Client: The target is a histidine kinase from Actinomycetota, possibly just one domain of it. The site is a face of beta strands crowded with acidic and basic side chains, with little hydrophobic surface. How does a helical minibinder compete with water there?

The target sequence is: MLAAGGLGAAVWTLGRRSPIPVEVDVRMDGRLPEPIEVGAYYVVAEALTNAVKHAEATSIVVDIEAADEEVRIRVEDDGVGGAEFARGSGLIGLRDRVESLGGRISLQSKRGAGTLLSVELPLSPDGAALAR

The starting binder is: MASAAEKYAEFKRIAMEEAEEFIRRNGGKLNSRQRSDIRFAARILARIMLKEAVSGEPPEGRLEFVRDLAGPEGIDPVIERTKRRIREWLRRNR

Here is the predicted structure of the unmutated complex.
Amino acid sequence: MLAAGGLGAAVWTLGRRSPIPVEVDVRMDGRLPEPIEVGAYYVVAEALTNAVKHAEATSIVVDIEAADEEVRIRVEDDGVGGAEFARGSGLIGLRDRVESLGGRISLQSKRGAGTLLSVELPLSPDGAALAR
Amino acid sequence: MASAAEKYAEFKRIAMEEAEEFIRRNGGKLNSRQRSDIRFAARILARIMLKEAVSGEPPEGRLEFVRDLAGPEGIDPVIERTKRRIREWLRRNR
Repeated sequence: MLAAGGLGAAVWTLGRRSPIPVEVDVRMDGRLPEPIEVGAYYVVAEALTNAVKHAEATSIVVDIEAADEEVRIRVEDDGVGGAEFARGSGLIGLRDRVESLGGRISLQSKRGAGTLLSVELPLSPDGAALAR
Repeated sequence: MASAAEKYAEFKRIAMEEAEEFIRRNGGKLNSRQRSDIRFAARILARIMLKEAVSGEPPEGRLEFVRDLAGPEGIDPVIERTKRRIREWLRRNR
């Protein structure tokens, strides 16, 4: 999937295959470095899985934007909220993957307010080494 | 009566129009992250308003989330104007 069409096409395909409506917006020019593309795809795939399996969501938004030496990924669902980085959840593995790429991850998931997963991945290995 | 899809398309149009006008008025003072956040928040607001229109679920718990995401001072009047325009459209289109 990634090798044939890049991140945008891959994410659109994930959204179309979702059993819950997914709105996808991807704003980037061209391809990202391969580790970053793979990481971004993984983030979206895991976030969609969590929204479908655990949130009781009725709709999901995926937003990906490459700007200012980073790629920003946001996945929002209108589910029950209350998600957290807990043992046995895919969210711990997701955080580990994001941090290994020098990125940042945050989760806003108050009960009754849905979940927003936000990830920033650096587009440069030097940015990762300086990890802010 | 407009379908859910037709309602959502119109809610997005209204919300994004208000967001883009705010960005245009403040563009020199907003960086790309802030503009991106405002646009994303507008999309979320449209989805919140759709859920209210379709299911009757009140939006108040999620509006705080939209304000926090959008961030900048001066966004509250934009949110309220968006809500007002959407509700007016709903009255005209039952």

Consultant: In principle, by pairing the charges and covering what nonpolar surface there is. All structures and binding outcomes here are computed, not measured. Each design adds swaps to the template, meaning the best design so far. Residues belong to the binder unless we call them the target's.

Client: True or false: S32F with R47Y would cost the starting binder some binding.

Consultant: True, the predicted loss is large. Ser32 hydrogen-bonds to target Asp68, while Arg47 bonds to target Ser59 and pairs with target Glu76. Aromatic rings may suit these polar partners poorly, but the variant has no reliable placement to show it.

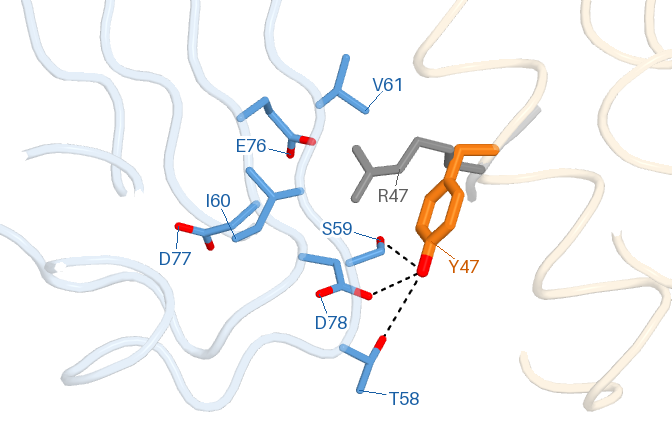
R47Y near target Ser59, Val61 and Glu76, with the old side chain gray, the new one orange and target residues blue. In every panel, a dashed line is a polar contact in that particular model; the text goes by what most predictions agree on, which may be fewer bonds.

Client: Is the design with D37M, D68E and V78A better, worse or the same as the template?

Consultant: Better, by prediction, so it becomes the template. On helix 2, Met37 lies against target Arg74, where Asp37 forms a salt bridge. On helix 3, the longer Glu68 gains a salt bridge to target Lys110. Position 78 makes no lasting contact either way. Added reach and nonpolar packing may both help, but neither is isolated.

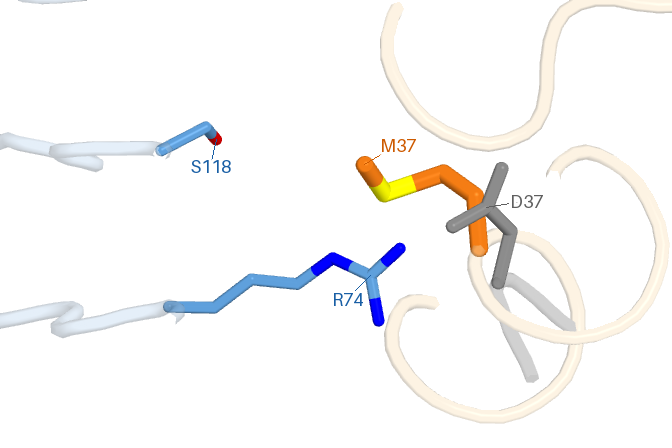
D37M beside target Arg74 and Ser118.

Client: Tell me whether S36N with R62V affects binding.

Consultant: It seems to: predicted binding weakens sharply. Ser36 hydrogen-bonds to target Glu65 and Arg74, and Arg62 pairs with target Glu76 and bonds to the backbone of target Ala113. Valine's side chain can do neither of Arg62's jobs, a plausible cause, though how this variant sits is uncertain.

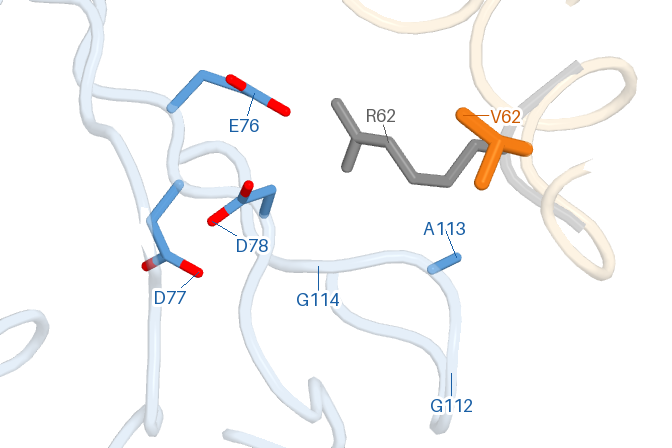
R62V overlaid on the earlier design's pose, near target Glu76, Asp78 and Ala113.

Client: Is M37L with I44V likely to harm binding?

Consultant: Yes, the predicted harm is large. Leu37 still meets target Arg74, and Val44 still meets target Val61 and Glu76, so these contacts explain little. Shorter side chains may fit less snugly. Nearby, Arg33 switches its salt bridge from target Glu70 to target Glu120.

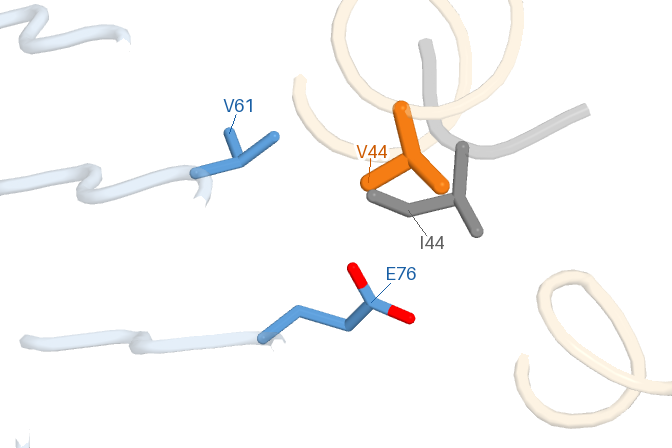
I44V beside target Val61 and Glu76.

Client: True or false: M37L, I44V and L69N together would cost binding.

Consultant: True, modelled binding falls far below the template's. Positions 37 and 44 keep their partners, but Asn69 gives up Leu69's contact with target Leu116. A polar amide is presumably poor cover for a leucine, although the other two swaps fare badly without it.

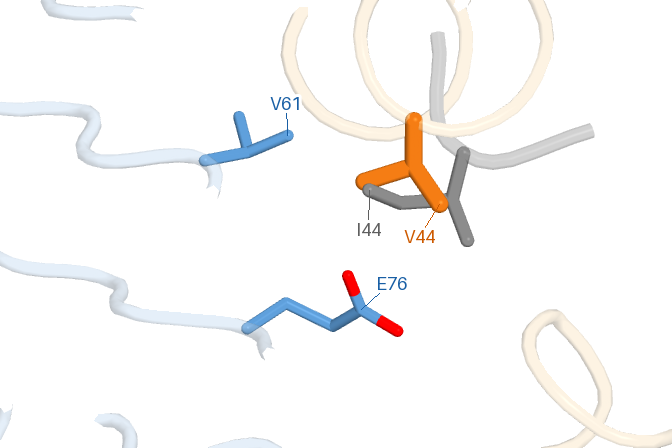
I44V with target Val61 and Glu76.

Client: Is the design with P59N, G71N and P72L better, worse or the same?

Consultant: About the same in prediction, so the template stays. All three positions lie in loops with no lasting hold on the target, and Asn59 only grazes target Gly112. That probably explains the tolerance.

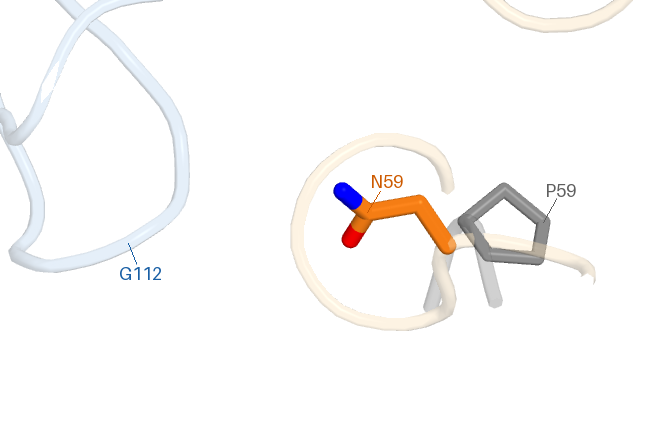
P59N near target Gly112.

Client: Tell me whether S32N, S36R and I44M affect binding.

Consultant: They seem to: computed binding is far weaker. The small serines hydrogen-bond within a charged cluster, Ser32 to target Asp68 and Arg72, and Ser36 to target Glu65 and Arg74. Arg36 might crowd and repel those arginines, while Met44 changes the shape facing target Val61. Without a dependable bound structure, this remains inference.

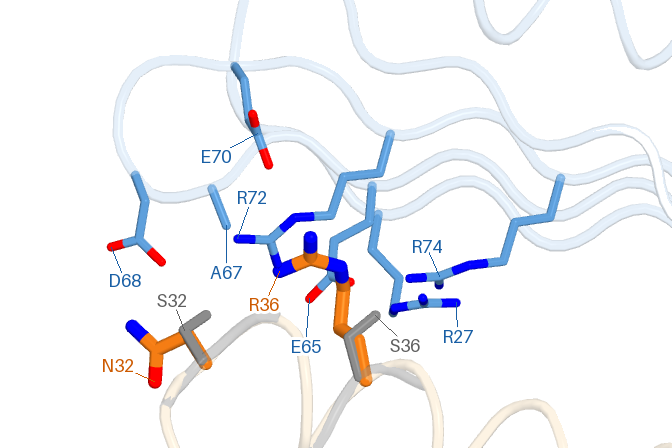
S36R and S32N overlaid on the earlier design's pose, near target Glu65, Asp68, Arg72 and Arg74.

Client: Are R43L, R47K and E68S likely to be harmful?

Consultant: Yes, harm is predicted. Arg43 forms salt bridges with target Glu23, Asp25 and Asp63, whereas Leu43 merely rests against the aspartates. Lys47 loses Arg47's hydrogen bond to target Ser59, and Ser68 loses the pairing with target Lys110. Leaving these polar groups without their partners is the likely cost.

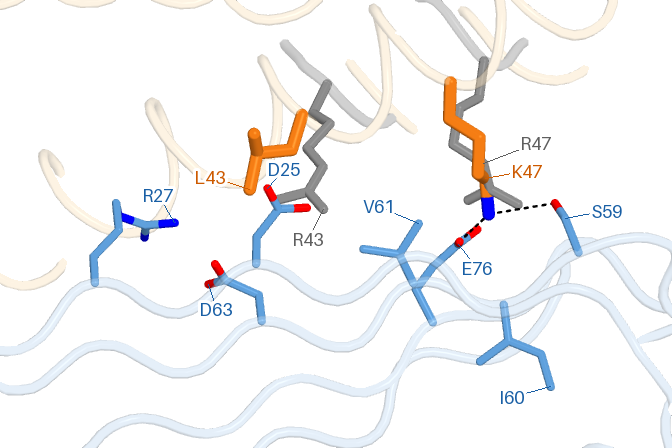
R43L and R47K near target Asp25, Ser59, Val61 and Asp63.

Client: True or false: L69N with A70L would cost binding.

Consultant: True, some predicted binding is lost. Asn69 leans on target Gln108 instead of target Leu116, which the new Leu70 only brushes. A leucine one step along helix 3 apparently cannot stand in for Leu69.

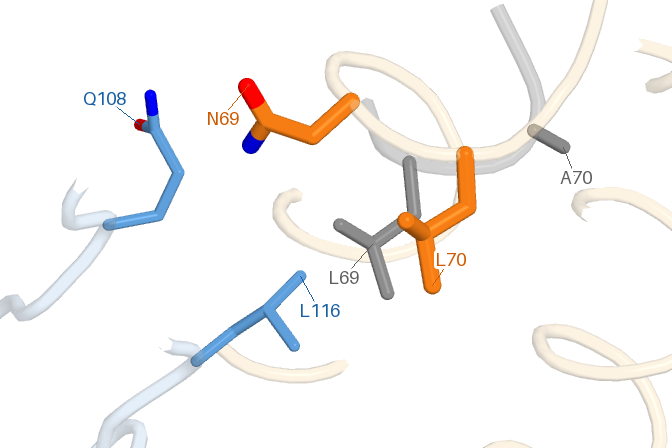
L69N and A70L near target Gln108 and Leu116.

Client: Is M37F with F40L better, worse or the same?

Consultant: Much worse, as modelled. Phe40 sits centrally, spanning target Val61, Asp63, Arg74, Glu76 and Leu116. Leu40 reaches only target Arg74 and Leu116, while Phe37 keeps methionine's contact with that arginine. A broad ring can cover both hydrophobic residues and the carbon stems of charged ones, so lost coverage is a reasonable explanation.

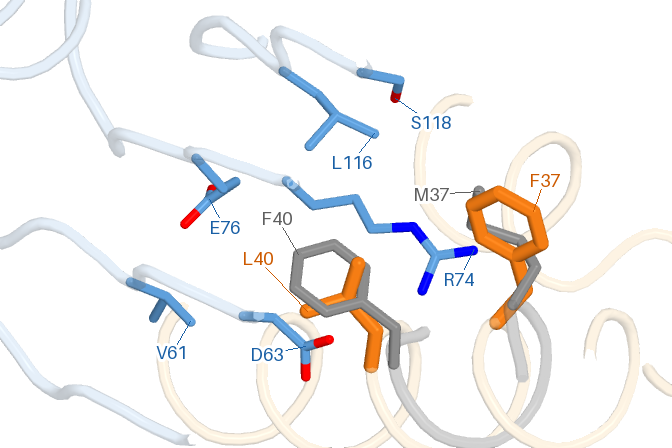
F40L and M37F with target Val61, Asp63, Arg74, Glu76 and Leu116.

Client: Tell me whether S32Q, R33N and R47V affect binding.

Consultant: They seem to: expected binding drops steeply, and no trustworthy arrangement emerges. Asn33 lacks the charge that pairs Arg33 with target Glu70, Val47 cannot replace Arg47's hydrogen bond to target Ser59, and Gln32 lengthens a short bonding partner of target Asp68. Any of these could contribute.

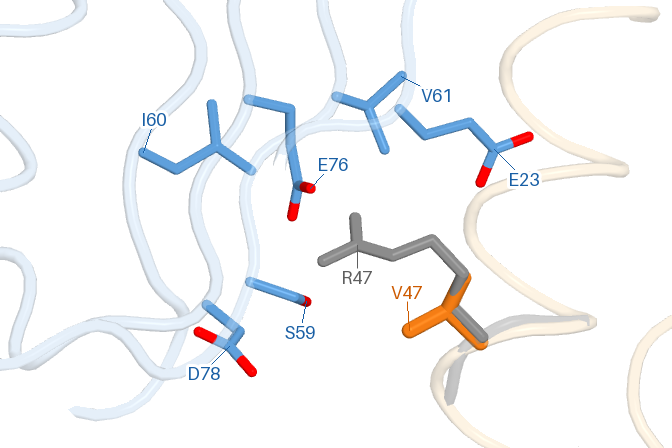
R47V overlaid on the earlier design's pose, near target Ser59, Val61 and Glu76.

Client: Are S32T, R47H and R62V likely to be harmful?

Consultant: Yes, severely so by prediction. Thr32 keeps a hydroxyl, but the long arginines reaching target Ser59 and Glu76 are gone. Lost reach and positive charge may matter, though the complex is too uncertain to reveal new contacts.

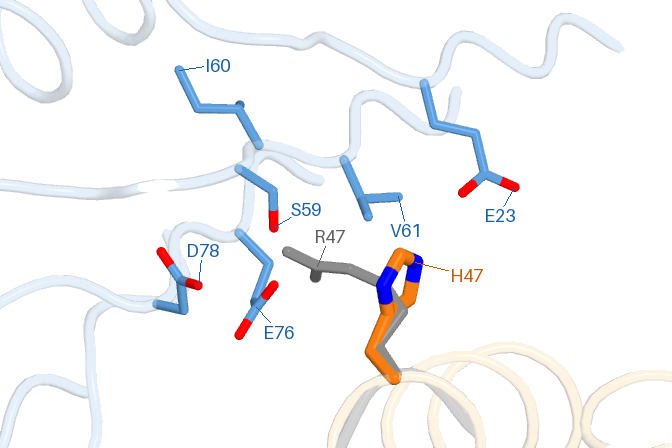
R47H overlaid on the earlier design's pose, near target Glu23, Ser59 and Val61.

Client: True or false: Y8F, F40L and R47Q would cost binding.

Consultant: True, the computed loss is large. On helix 1, Phe8 lacks the hydroxyl that bonds Tyr8 to target Glu23. Leu40 again misses target Val61 and Glu76. Gln47 keeps the bond to target Ser59 but also leaves target Val61. Uncovering that valine may be part of the cost.

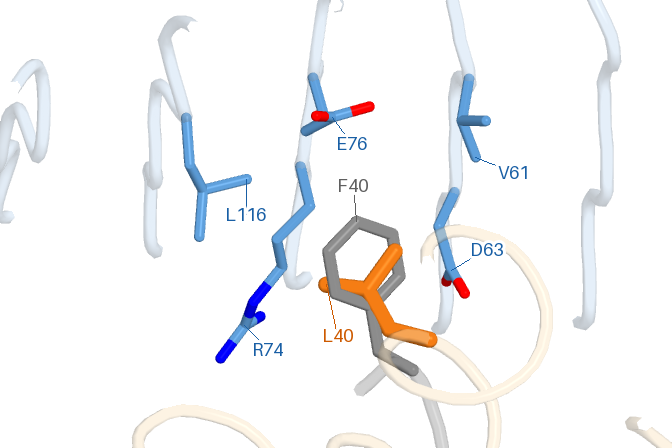
F40L with target Val61, Asp63, Arg74, Glu76 and Leu116.

Client: Is the design with M37E, E68D and L69V better, worse or the same?

Consultant: Worse, by prediction. Despite its complementary charge, Glu37 hardly meets target Arg74, which Met37 lies against. The shorter Asp68 loses the salt bridge to target Lys110, while Val69 still contacts target Leu116. Opposite charges seem to need the right geometry to be useful.

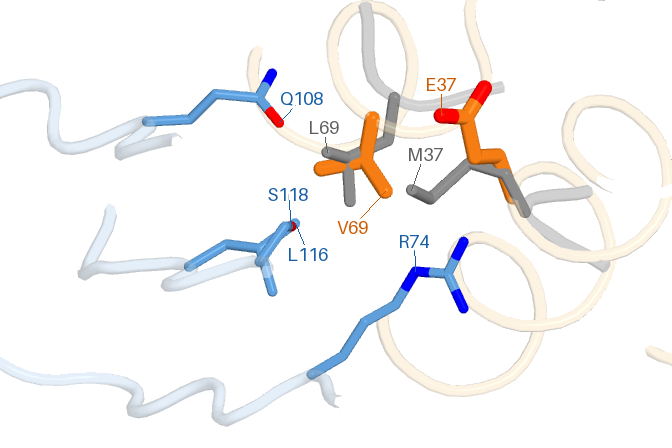
L69V and M37E near target Arg74, Gln108 and Leu116.

Client: Tell me whether I44V with L69N affects binding.

Consultant: It seems to: modelled binding weakens greatly. Val44 keeps target Glu76 but loses target Val61, and Asn69 leaves target Leu116 to skim target Gln108. Both hydrophobic footholds lose some cover, which probably compounds the damage.

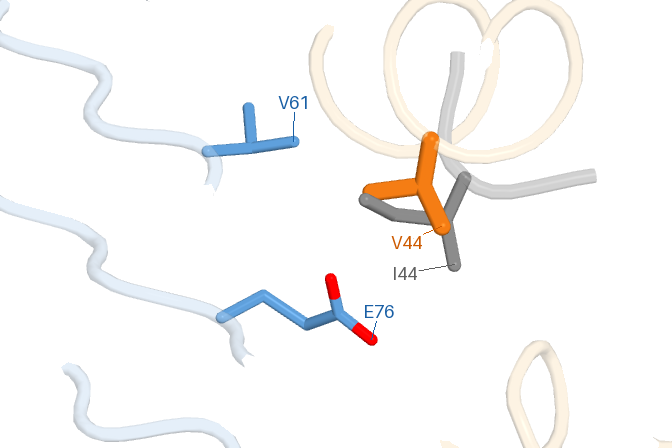
I44V near target Val61 and Glu76.

Client: Is S55T with P59N likely to be harmful?

Consultant: No, it is predicted to be beneficial, and this design becomes the template. Neither position 55 on helix 2 nor position 59 in the following loop holds the target, before or after. Phe65 gains contact with target Thr115, perhaps through a small shift, but the contacts do not really explain the gain.

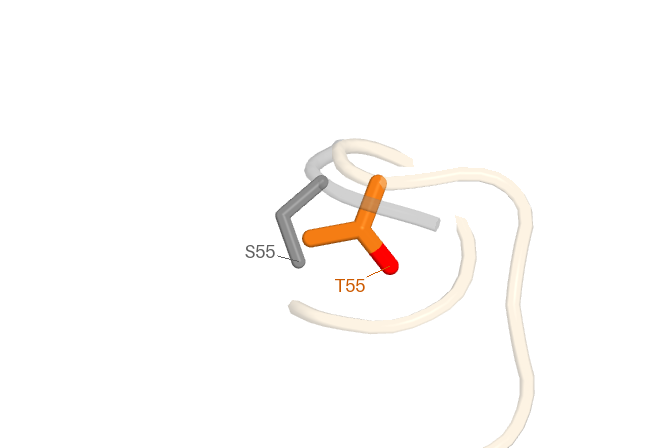
S55T, with no target residue close enough to be drawn.

Client: True or false: M37T, R43H and R47Q would cost this template binding.

Consultant: True, a great deal by prediction. Thr37 hydrogen-bonds to target Arg74, replacing methionine's packing against target Arg74 and Leu116. His43 bonds to target Asp63 but loses Arg43's salt bridges. Gln47 stays against the surface without Arg47's bonds to target Glu23 and Ser59. The new hydrogen bonds apparently cannot make up for these losses.

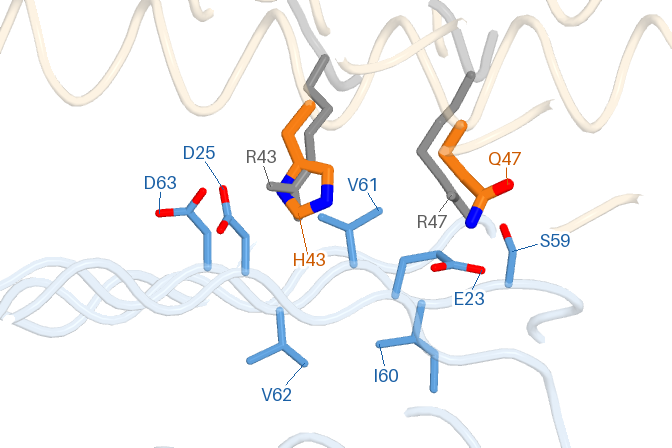
R43H and R47Q near target Glu23, Asp25, Ser59, Val61 and Asp63.

Client: Is I44V with G71N better, worse or the same?

Consultant: Worse, as computed. Val44, one carbon smaller than isoleucine, keeps target Glu76 but loses target Val61. Position 71 stays off the interface, and G71N also appears in the neutral loop design, so I44V is the likelier cause, though it never appears alone.

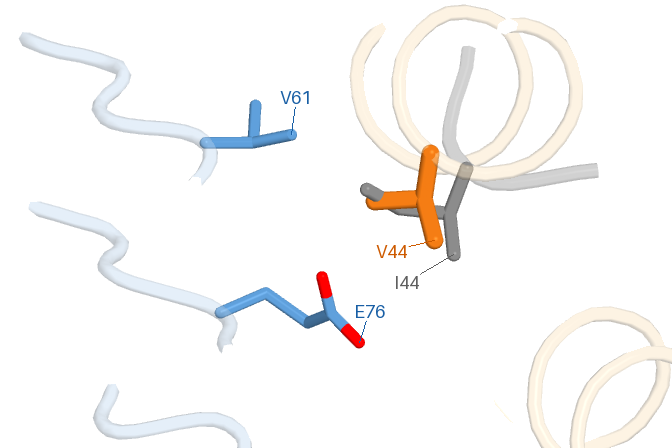
I44V alongside target Val61 and Glu76.

Client: Which design is best overall?

Consultant: The one carrying D37M, D68E and V78A, together with S55T and P59N. It is predicted to bind far better than the start, with a confidently modelled interface.

Its sequence is: MASAAEKYAEFKRIAMEEAEEFIRRNGGKLNSRQRSMIRFAARILARIMLKEAVTGEPNEGRLEFVRELAGPEGIDPAIERTKRRIREWLRRNR

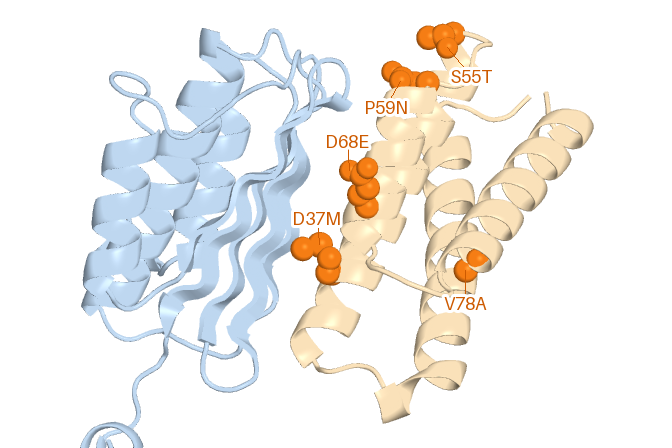
The whole final complex, with the target pale blue, the binder pale orange and side chains that differ from the start as orange spheres.

Client: What does this target want from a binder?

Consultant: The predictions favor a hydrophobic center ringed by polar partners, although swaps made in groups leave each residue's share uncertain. The center takes a broad ring at Phe40, the full bulk of Ile44 over target Val61, flexible Met37 along target Arg74, and Leu69 on target Leu116.

Around it, they favor long cations at Arg43, Arg47 and Arg62, facing target Glu23, Asp25, Asp63 and Glu76, and an acid long enough to reach target Lys110, as Glu68 is. Small hydroxyls at Ser32 and Ser36 suit the mixed charges at one end. Tyr8, Lys12, Arg33 and Lys51 meet target acids around the rim, and Phe65 adds packing.

They disfavor shrinking the central side chains or making them polar, enlarging those serines, and shortening or neutralizing the arginines. Positions outside the interface appear to leave more room for change.